Client: What is the target, and where is the site?

Consultant: It is the ferredoxin subunit of a non-heme iron oxygenase. The site is a surface patch where strands, short helices and loops meet.

Client: The target sequence is: MPTRLKATTVDRLPPGRGMEVKHKGLNIALFNVEGEFYAVSGVCPHSKGPLAQGRLRGRVVTCPWHGAQFDVSNGRCLRRPATDDLSVYPVYVVENIIYIETQTNSQEEAQWHT

The binder is a nanobody, numbered sequentially along its chain, and starts as: EVQLVESGGGLVQAGGSLRLFCAASGFTISDSDRAWLRQAPGKRREWVALIESDGYAYYAKSVKDRFTISRDNAKNTVSLQMNSLKPEDTAIYFCAKLGDGTTVSLDSWGQGTQVTVSS

Modelled complex:
Amino acid sequence: MPTRLKATTVDRLPPGRGMEVKHKGLNIALFNVEGEFYAVSGVCPHSKGPLAQGRLRGRVVTCPWHGAQFDVSNGRCLRRPATDDLSVYPVYVVENIIYIETQTNSQEEAQWHT
Amino acid sequence: EVQLVESGGGLVQAGGSLRLFCAASGFTISDSDRAWLRQAPGKRREWVALIESDGYAYYAKSVKDRFTISRDNAKNTVSLQMNSLKPEDTAIYFCAKLGDGTTVSLDSWGQGTQVTVSS
Repeated sequence: MPTRLKATTVDRLPPGRGMEVKHKGLNIALFNVEGEFYAVSGVCPHSKGPLAQGRLRGRVVTCPWHGAQFDVSNGRCLRRPATDDLSVYPVYVVENIIYIETQTNSQEEAQWHT
Repeated sequence: EVQLVESGGGLVQAGGSLRLFCAASGFTISDSDRAWLRQAPGKRREWVALIESDGYAYYAKSVKDRFTISRDNAKNTVSLQMNSLKPEDTAIYFCAKLGDGTTVSLDSWGQGTQVTVSS
């Protein structure tokens, strides 16, 4: 059953910026790309760098530590040194509130069911 | 101490243009991202444009292609060229400096400059 986390309001996340959202052990990075909001894994899979602090050019975020690049709309890794894609979380905007769907279903739980 | 002073506001007819300026004094601003926000009567303050220290700019969808944010790091100024103005652009416009690091909060903003667009 999906849970919608209230992450922030639209007026608190400017275009071109990201923010860190933590929920139940998940670290999520939420980005505003010209009024469209995307949520992905908050740490770079290469170095655990804080992706919410990365520079955003269009839909591409650059990790501030070693320069790995990801498309925040689909989580795809675009540039070394990272090689793994990011998890993607659905984002909903209702009125002025940004929600992130934080299903802990098969993708996240499959990694750690042992 | 950081001080931000907006100027260039005024009354303009719809379809007209206006250029706002923000002069900054104080220190440690060279790597700061800068922004324009606006607040219309009875509404919440909203983001208009953001410009990074390297000059890359972001815009709210409602002003994209009509407004252009620019910065001059040597003079520590930021400007907002506003073209094709509409009555709904009427607001107090604020220049702001964003905080460093991981936060998305405003550190400082000015007193604002009134822009009024008549139809």

How should I read your answers?

Consultant: Every structure and every effect on binding is computed from a predicted interface, rather than measured. Each round makes several swaps in the parent, the best design so far, and is judged against it.

Client: Does D33K+L98E+T102Q reduce the binder's affinity for the target?

Consultant: Yes, predicted affinity decreases. The swaps reverse a charge in CDR1, replace a hydrophobic CDR3 leucine with an acid, and lengthen a polar side chain in that same loop. Neither parent nor variant has a reliable placement on the target, so contacts cannot explain the decline.

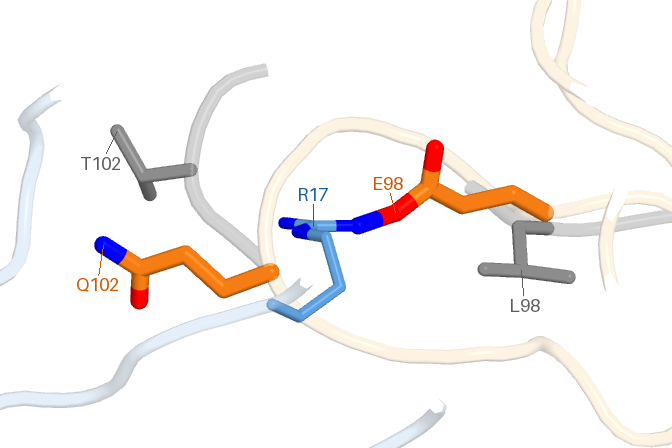
T102Q+L98E near target R17, with the old binder laid onto the new pose, old side chains in gray, new ones in orange and target residues in blue. Each close-up shows one of several predicted models, with close polar atoms joined by dashes; a bond that most other predictions lack is treated as absent in the text.

Client: Judge D33L+Y56S+Y59A: does binding drop?

Consultant: Yes, it is predicted to drop. CDR1 trades an acid for a hydrophobic group, while CDR2 gives up two aromatic rings for small side chains. The binding geometry remains uncertain, and so does the cause.

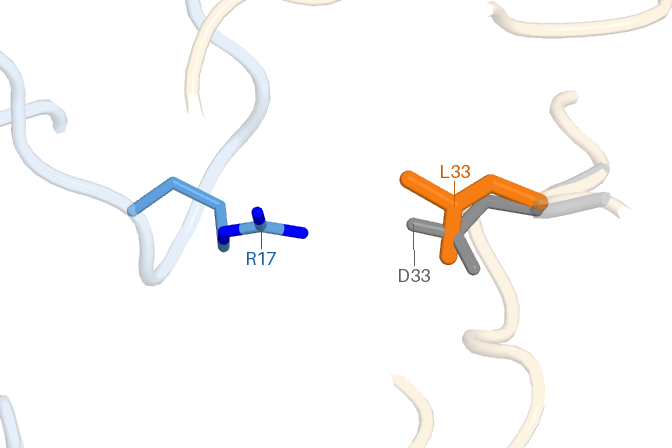
D33L near target R17, with the old binder laid onto the new pose.

Client: If we introduce D33K+L50I+Y58T, should we expect improvement?

Consultant: No, expect a decline. The CDR1 charge reversal returns, now with two beta-branched residues in CDR2, one replacing a tyrosine ring. There is no dependable pose from which to assign blame.

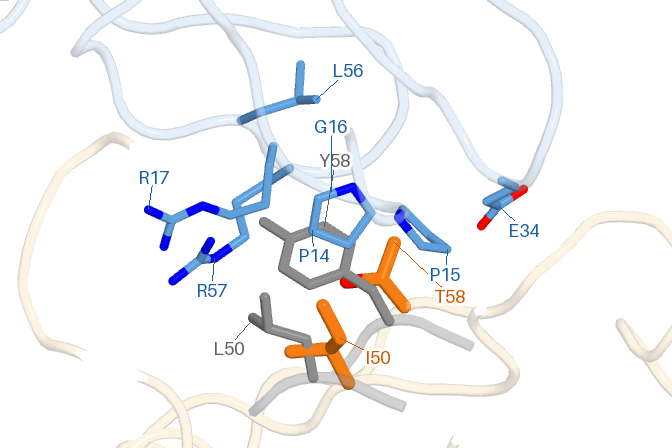
Y58T+L50I beside target P14, P15, G16, R17, L56 and R57.

Client: I'm thinking about Y56F+Y58G+T102D. Worth it?

Consultant: Probably not; binding is predicted to fall. In CDR2, position 56 loses its hydroxyl and 58 its whole side chain, while CDR3 gains an acid. This combination still gives no settled placement to interpret.

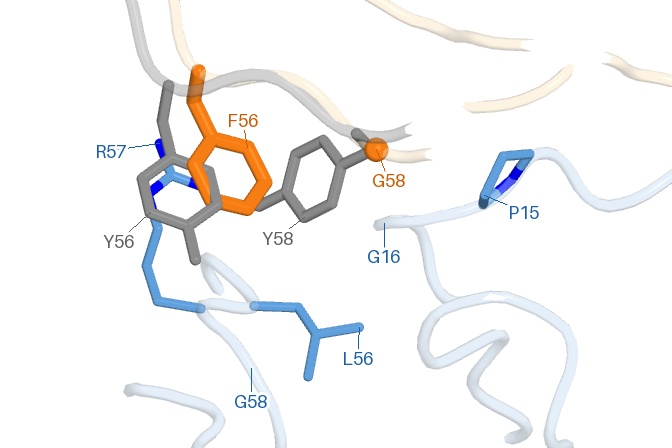
Y58G+Y56F beside target P15, G16, L56, R57 and G58.

Client: Is binding preserved in D33Q+Y58F+L98D?

Consultant: No, predicted binding is reduced. A negative charge leaves CDR1, another replaces the CDR3 leucine, and CDR2 loses a hydroxyl. Net charge is unchanged, so that alone cannot account for the result, and the contacts are too uncertain to help.

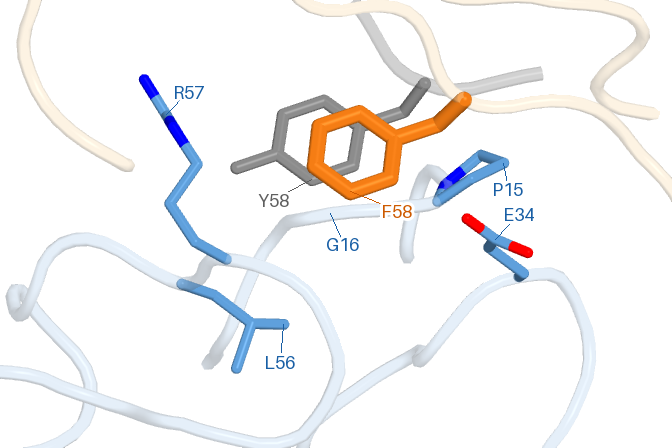
Y58F beside target P15, G16, E34, L56 and R57.

Client: Does L50G+E52Q+L98Q reduce affinity?

Consultant: Yes, computed affinity decreases. Leucines in CDR2 and CDR3 give way to glycine and glutamine, and a CDR2 acid becomes a neutral amide. Losing hydrophobic surface may matter, but without a trustworthy pose that is conjecture.

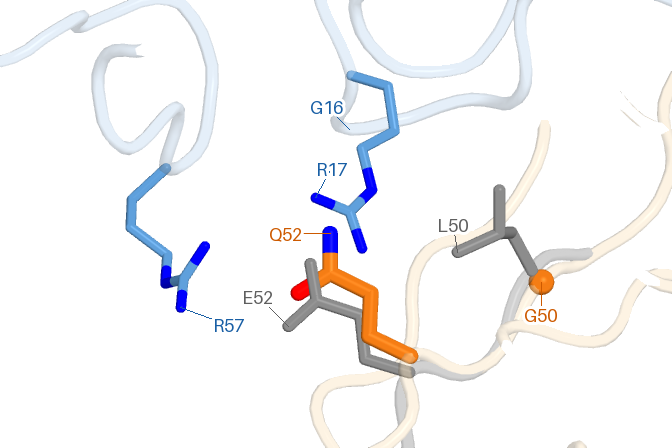
E52Q+L50G near target G16, R17 and R57, with the old binder laid onto the new pose.

Client: Judge Y56F+Y59D+G99S: does binding drop?

Consultant: Yes, modelled binding drops. CDR2 loses a hydroxyl and trades a ring for an acid, while a flexible CDR3 glycine becomes serine. No reliable contacts explain it, and the starting design remains the parent.

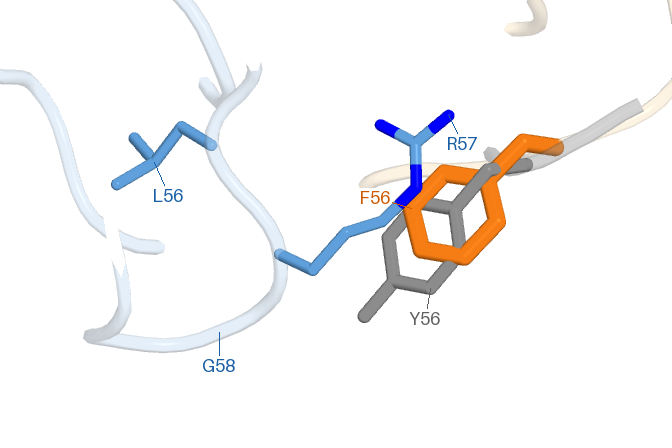
Y56F beside target L56, R57 and G58.

Client: If we introduce Y58Q+T102K+V104I, should the binder improve?

Consultant: No, expect no meaningful change. An amide replaces a CDR2 ring, and CDR3 gains a positive charge and a slightly larger hydrophobic group. Neither design docks convincingly, so the tie says little about what these positions tolerate in a formed interface. The parent stays.

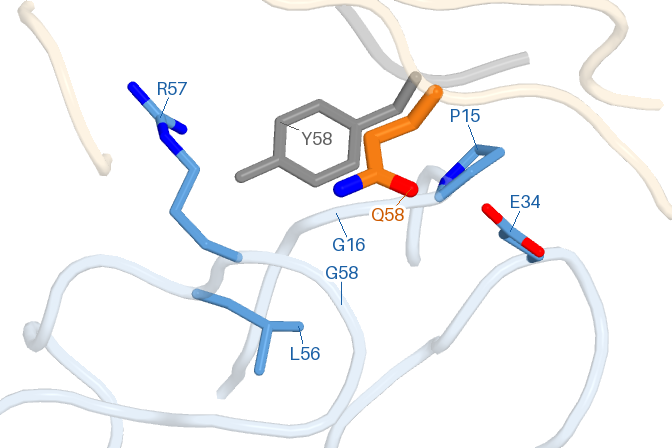
Y58Q beside target P15, G16, E34, L56, R57 and G58.

Client: I'm thinking about E52Q+S53T+V104D. Worth it?

Consultant: Probably, yes. A gain in binding is predicted, and the binder now takes a defined position where the parent has none. In CDR3, D104 forms a salt bridge with target R12, which valine cannot do. In CDR2, Q52 hydrogen-bonds to the backbone of target G16, while T53 only grazes target R55.

The new charge pair is a plausible cause, as is an amide that can donate hydrogen bonds where glutamate cannot. However, E52Q also appears in the losing L50G+E52Q+L98Q, so it guarantees nothing by itself. All three swaps carry into the new parent.

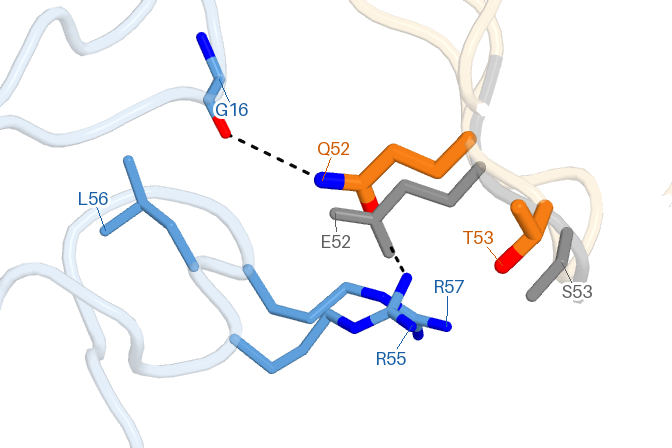
E52Q+S53T beside target G16, R55, L56 and R57.

Client: Is binding preserved in D33Y+Y56W+L98D?

Consultant: No, it is predicted to be greatly reduced. In the parent, binder D33 makes a salt bridge with target R17, binder L98 rests against that same arginine, and binder Y56 lies against target R57. The variant loses its defined pose.

Arginine has a charged tip on a hydrocarbon stalk, and an acid plus a leucine can suit both parts. Disturbing that arrangement may be costly, though the bulkier ring at 56 could contribute.

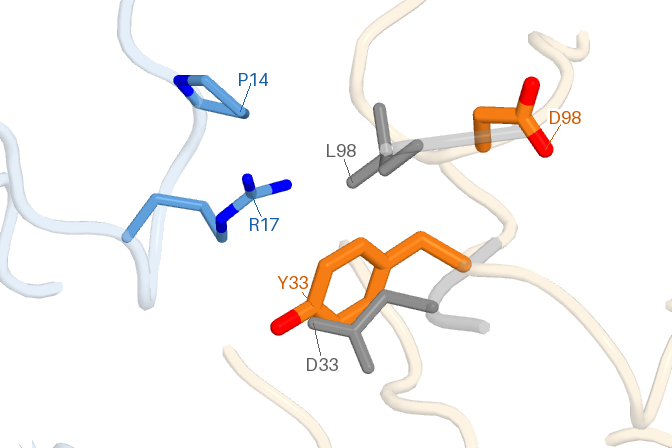
D33Y+L98D beside target P14 and R17.

Client: Does Q52E+T53S+D104Y reduce affinity?

Consultant: Yes, predicted affinity decreases. CDR2 reverts to its starting sequence, giving up the amide that bonds to target G16 and the threonine that brushes target R55. Tyrosine at 104 cannot make the salt bridge with target R12. The placement becomes uncertain again, which supports the parent's trio without separating its members.

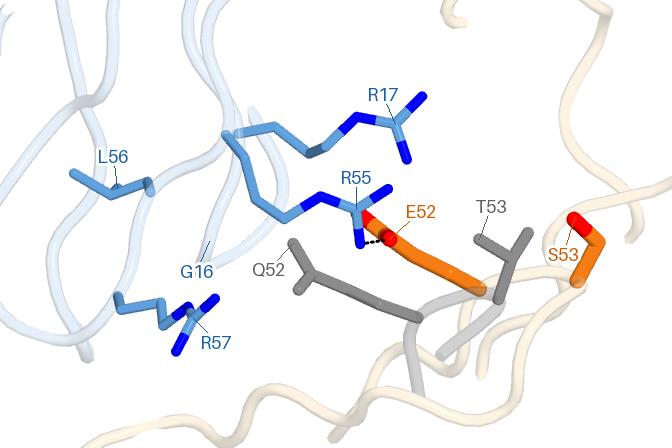
Q52E+T53S beside target G16, R17, R55, L56 and R57.

Client: Judge G99P+T102G+S105G: does binding drop?

Consultant: No, predicted binding climbs sharply. All three swaps are in CDR3. Where T102 leans against target Q53, G102 makes backbone-to-backbone hydrogen bonds with target G18, E20 and A52. Position 105 exchanges serine's hydrogen bond to target R17 for a main-chain pairing with target R12, and P99 keeps the backbone bond that glycine makes to target R17.

Elsewhere, framework W47 gains a hydrogen bond to the backbone of target V10, while binder D104 adds one to target T8 and packs against R12. The glycines probably let the loop bend and lie close enough to pair backbones, and proline may stiffen its base. The three carry forward together.

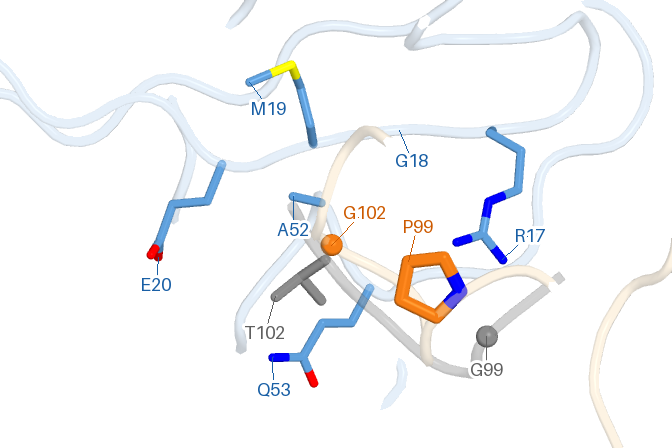
T102G+G99P beside target R17, G18, M19, E20, A52 and Q53.

Client: If we introduce R34M+D54Q+T103Y, should we expect improvement?

Consultant: Yes, improvement is expected. In CDR3, T103 only skims target R17, G18 and M19, whereas Y103 hydrogen-bonds through its backbone to R17. In CDR2, D54's salt bridges with target R55 and R57 give way to a hydrogen bond from Q54 to R55. CDR1 position 34 has no lasting target contact before or after.

Neighbors adjust too: binder D33 gains a salt bridge with target R55, and binder Q52 trades a hydrogen bond to target R57 for one to the L56 backbone. That rearrangement may repay the lost charge pairs, though no single swap can be credited. This becomes the parent.

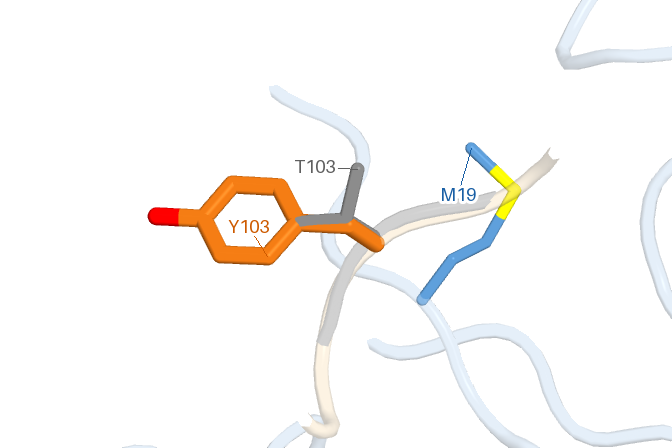
T103Y beside target M19.

Client: I'm thinking about D33Y+G101Q+Y103N. Worth it?

Consultant: Probably not; binding is predicted to fall. Binder Y33 still lies against target R17, but the aspartate's salt bridges to R17 and R55 are gone, as is binder Q52's bond to target G16. In CDR3, N103 keeps the backbone bond to target R17. Binder Q101 packs against target Q53 and bonds to the G54 backbone, where glycine makes only glancing contact.

The added contacts apparently fail to make up for the lost ones, so the parent stays.

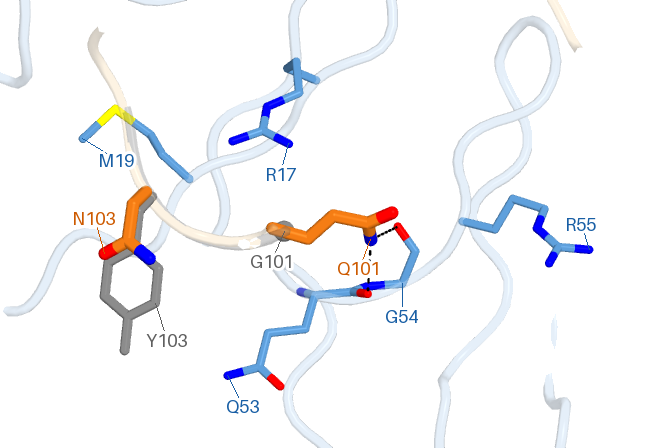
G101Q+Y103N beside target R17, M19, Q53, G54 and R55.

Client: Is binding preserved in Y58M+G101Q+D104W?

Consultant: No, a large loss is predicted, with no credible pose left. The parent's Y58 covers target P15 and G16 and hydrogen-bonds to the L56 backbone; methionine has neither its ring nor its hydroxyl. Binder D104 nestles among target T8, R12 and M19, where tryptophan would bring bulk without the charge. Either change could hurt, and G101Q cannot be cleared.

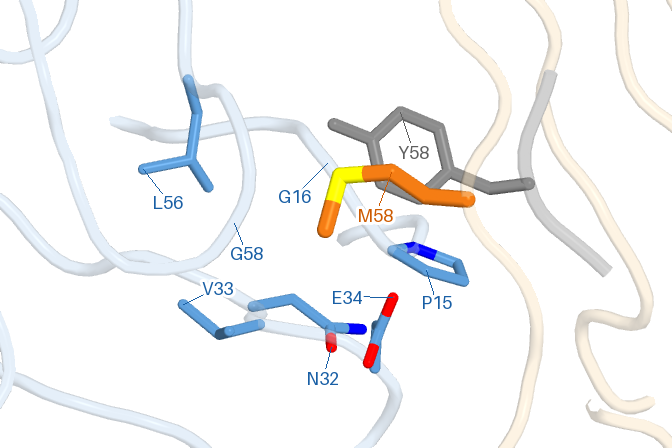
Y58M beside target P15, G16, E34, L56 and G58.

Client: Does Y56F+L98R+D104S reduce affinity?

Consultant: Yes, computed affinity decreases steeply, and the binder no longer docks reliably. Serine at 104 is small and polar but cannot form a salt bridge with target R12. Arginine at 98 would put a positive charge where leucine touches target R17, inviting repulsion. Phenylalanine keeps the ring that meets target R57 and looks the mildest change, though that is an inference.

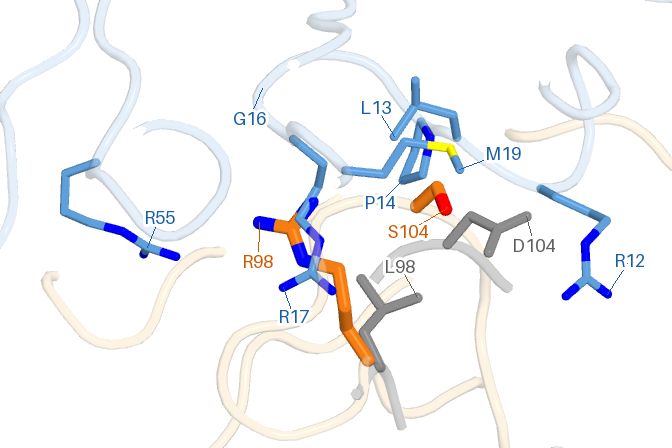
D104S+L98R near target R12, P14, R17, M19 and R55, with the variant laid onto the earlier design's pose.

Client: Judge D33G+Y58W+G101Q: does binding drop?

Consultant: Yes, it is predicted to drop a long way, and the placement turns uncertain. Glycine at 33 removes the acid that pairs with target R17 and R55. Tryptophan at 58 stays aromatic but may not reproduce tyrosine's fit against target P15 and G16 or its bond to L56. Glutamine at 101 may also constrain CDR3. None is kept.

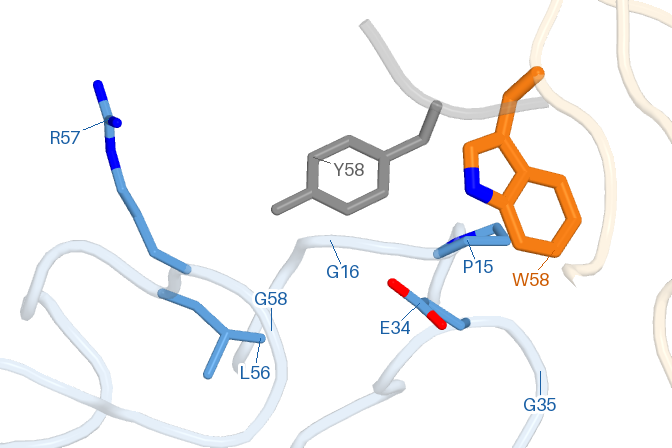
Y58W beside target P15, G16, E34, L56 and R57.

Client: Which design is best overall?

Consultant: The one combining E52Q+S53T+V104D, G99P+T102G+S105G and R34M+D54Q+T103Y. Its predicted binding is far better than the start's, with moderate confidence in the interface. Its sequence is: EVQLVESGGGLVQAGGSLRLFCAASGFTISDSDMAWLRQAPGKRREWVALIQTQGYAYYAKSVKDRFTISRDNAKNTVSLQMNSLKPEDTAIYFCAKLPDGGYDGLDSWGQGTQVTVSS

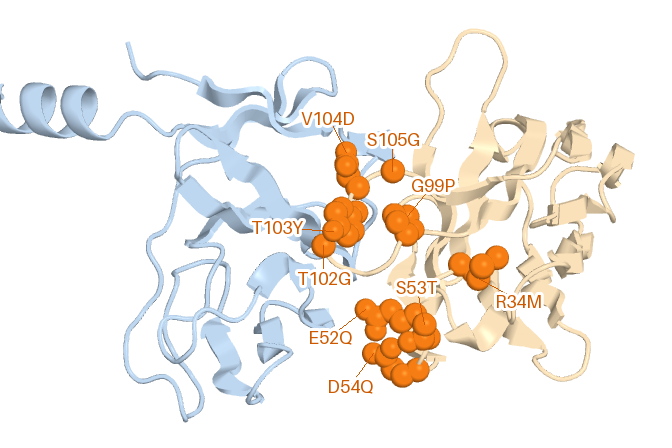
The whole final complex, with the target pale blue, the binder pale orange and side chains that differ from the start as orange spheres.

Client: What does this target want from a binder?

Consultant: The predictions favor well-placed acids facing its arginines: binder D33 against target R17 and R55, and binder D104 against target R12. Not every salt bridge needs keeping, since neutral Q54 belongs to the best design. They also favor a CDR3 that binds through its backbone, with glycines at 102 and 105, and with P99, D100 and Y103 offering main-chain bonds to target R17.

In CDR2, the favored residues are an amide at 52 for the backbone of target G16 and L56, and tyrosines at 56 and 58 for target R57 and P15, respectively. Binder L50 and L98 supply hydrophobic packing around target R17. The framework helps too, with W47 against target L13, P14 and P15, and R45 paired with target D11.

The predictions argue against removing the acids at 33 and 104, putting charged or polar groups at 98, replacing Y58 once the interface has formed, or placing glutamine at 101. Each of those warnings comes from combined swaps, so the cost of any one alone remains uncertain.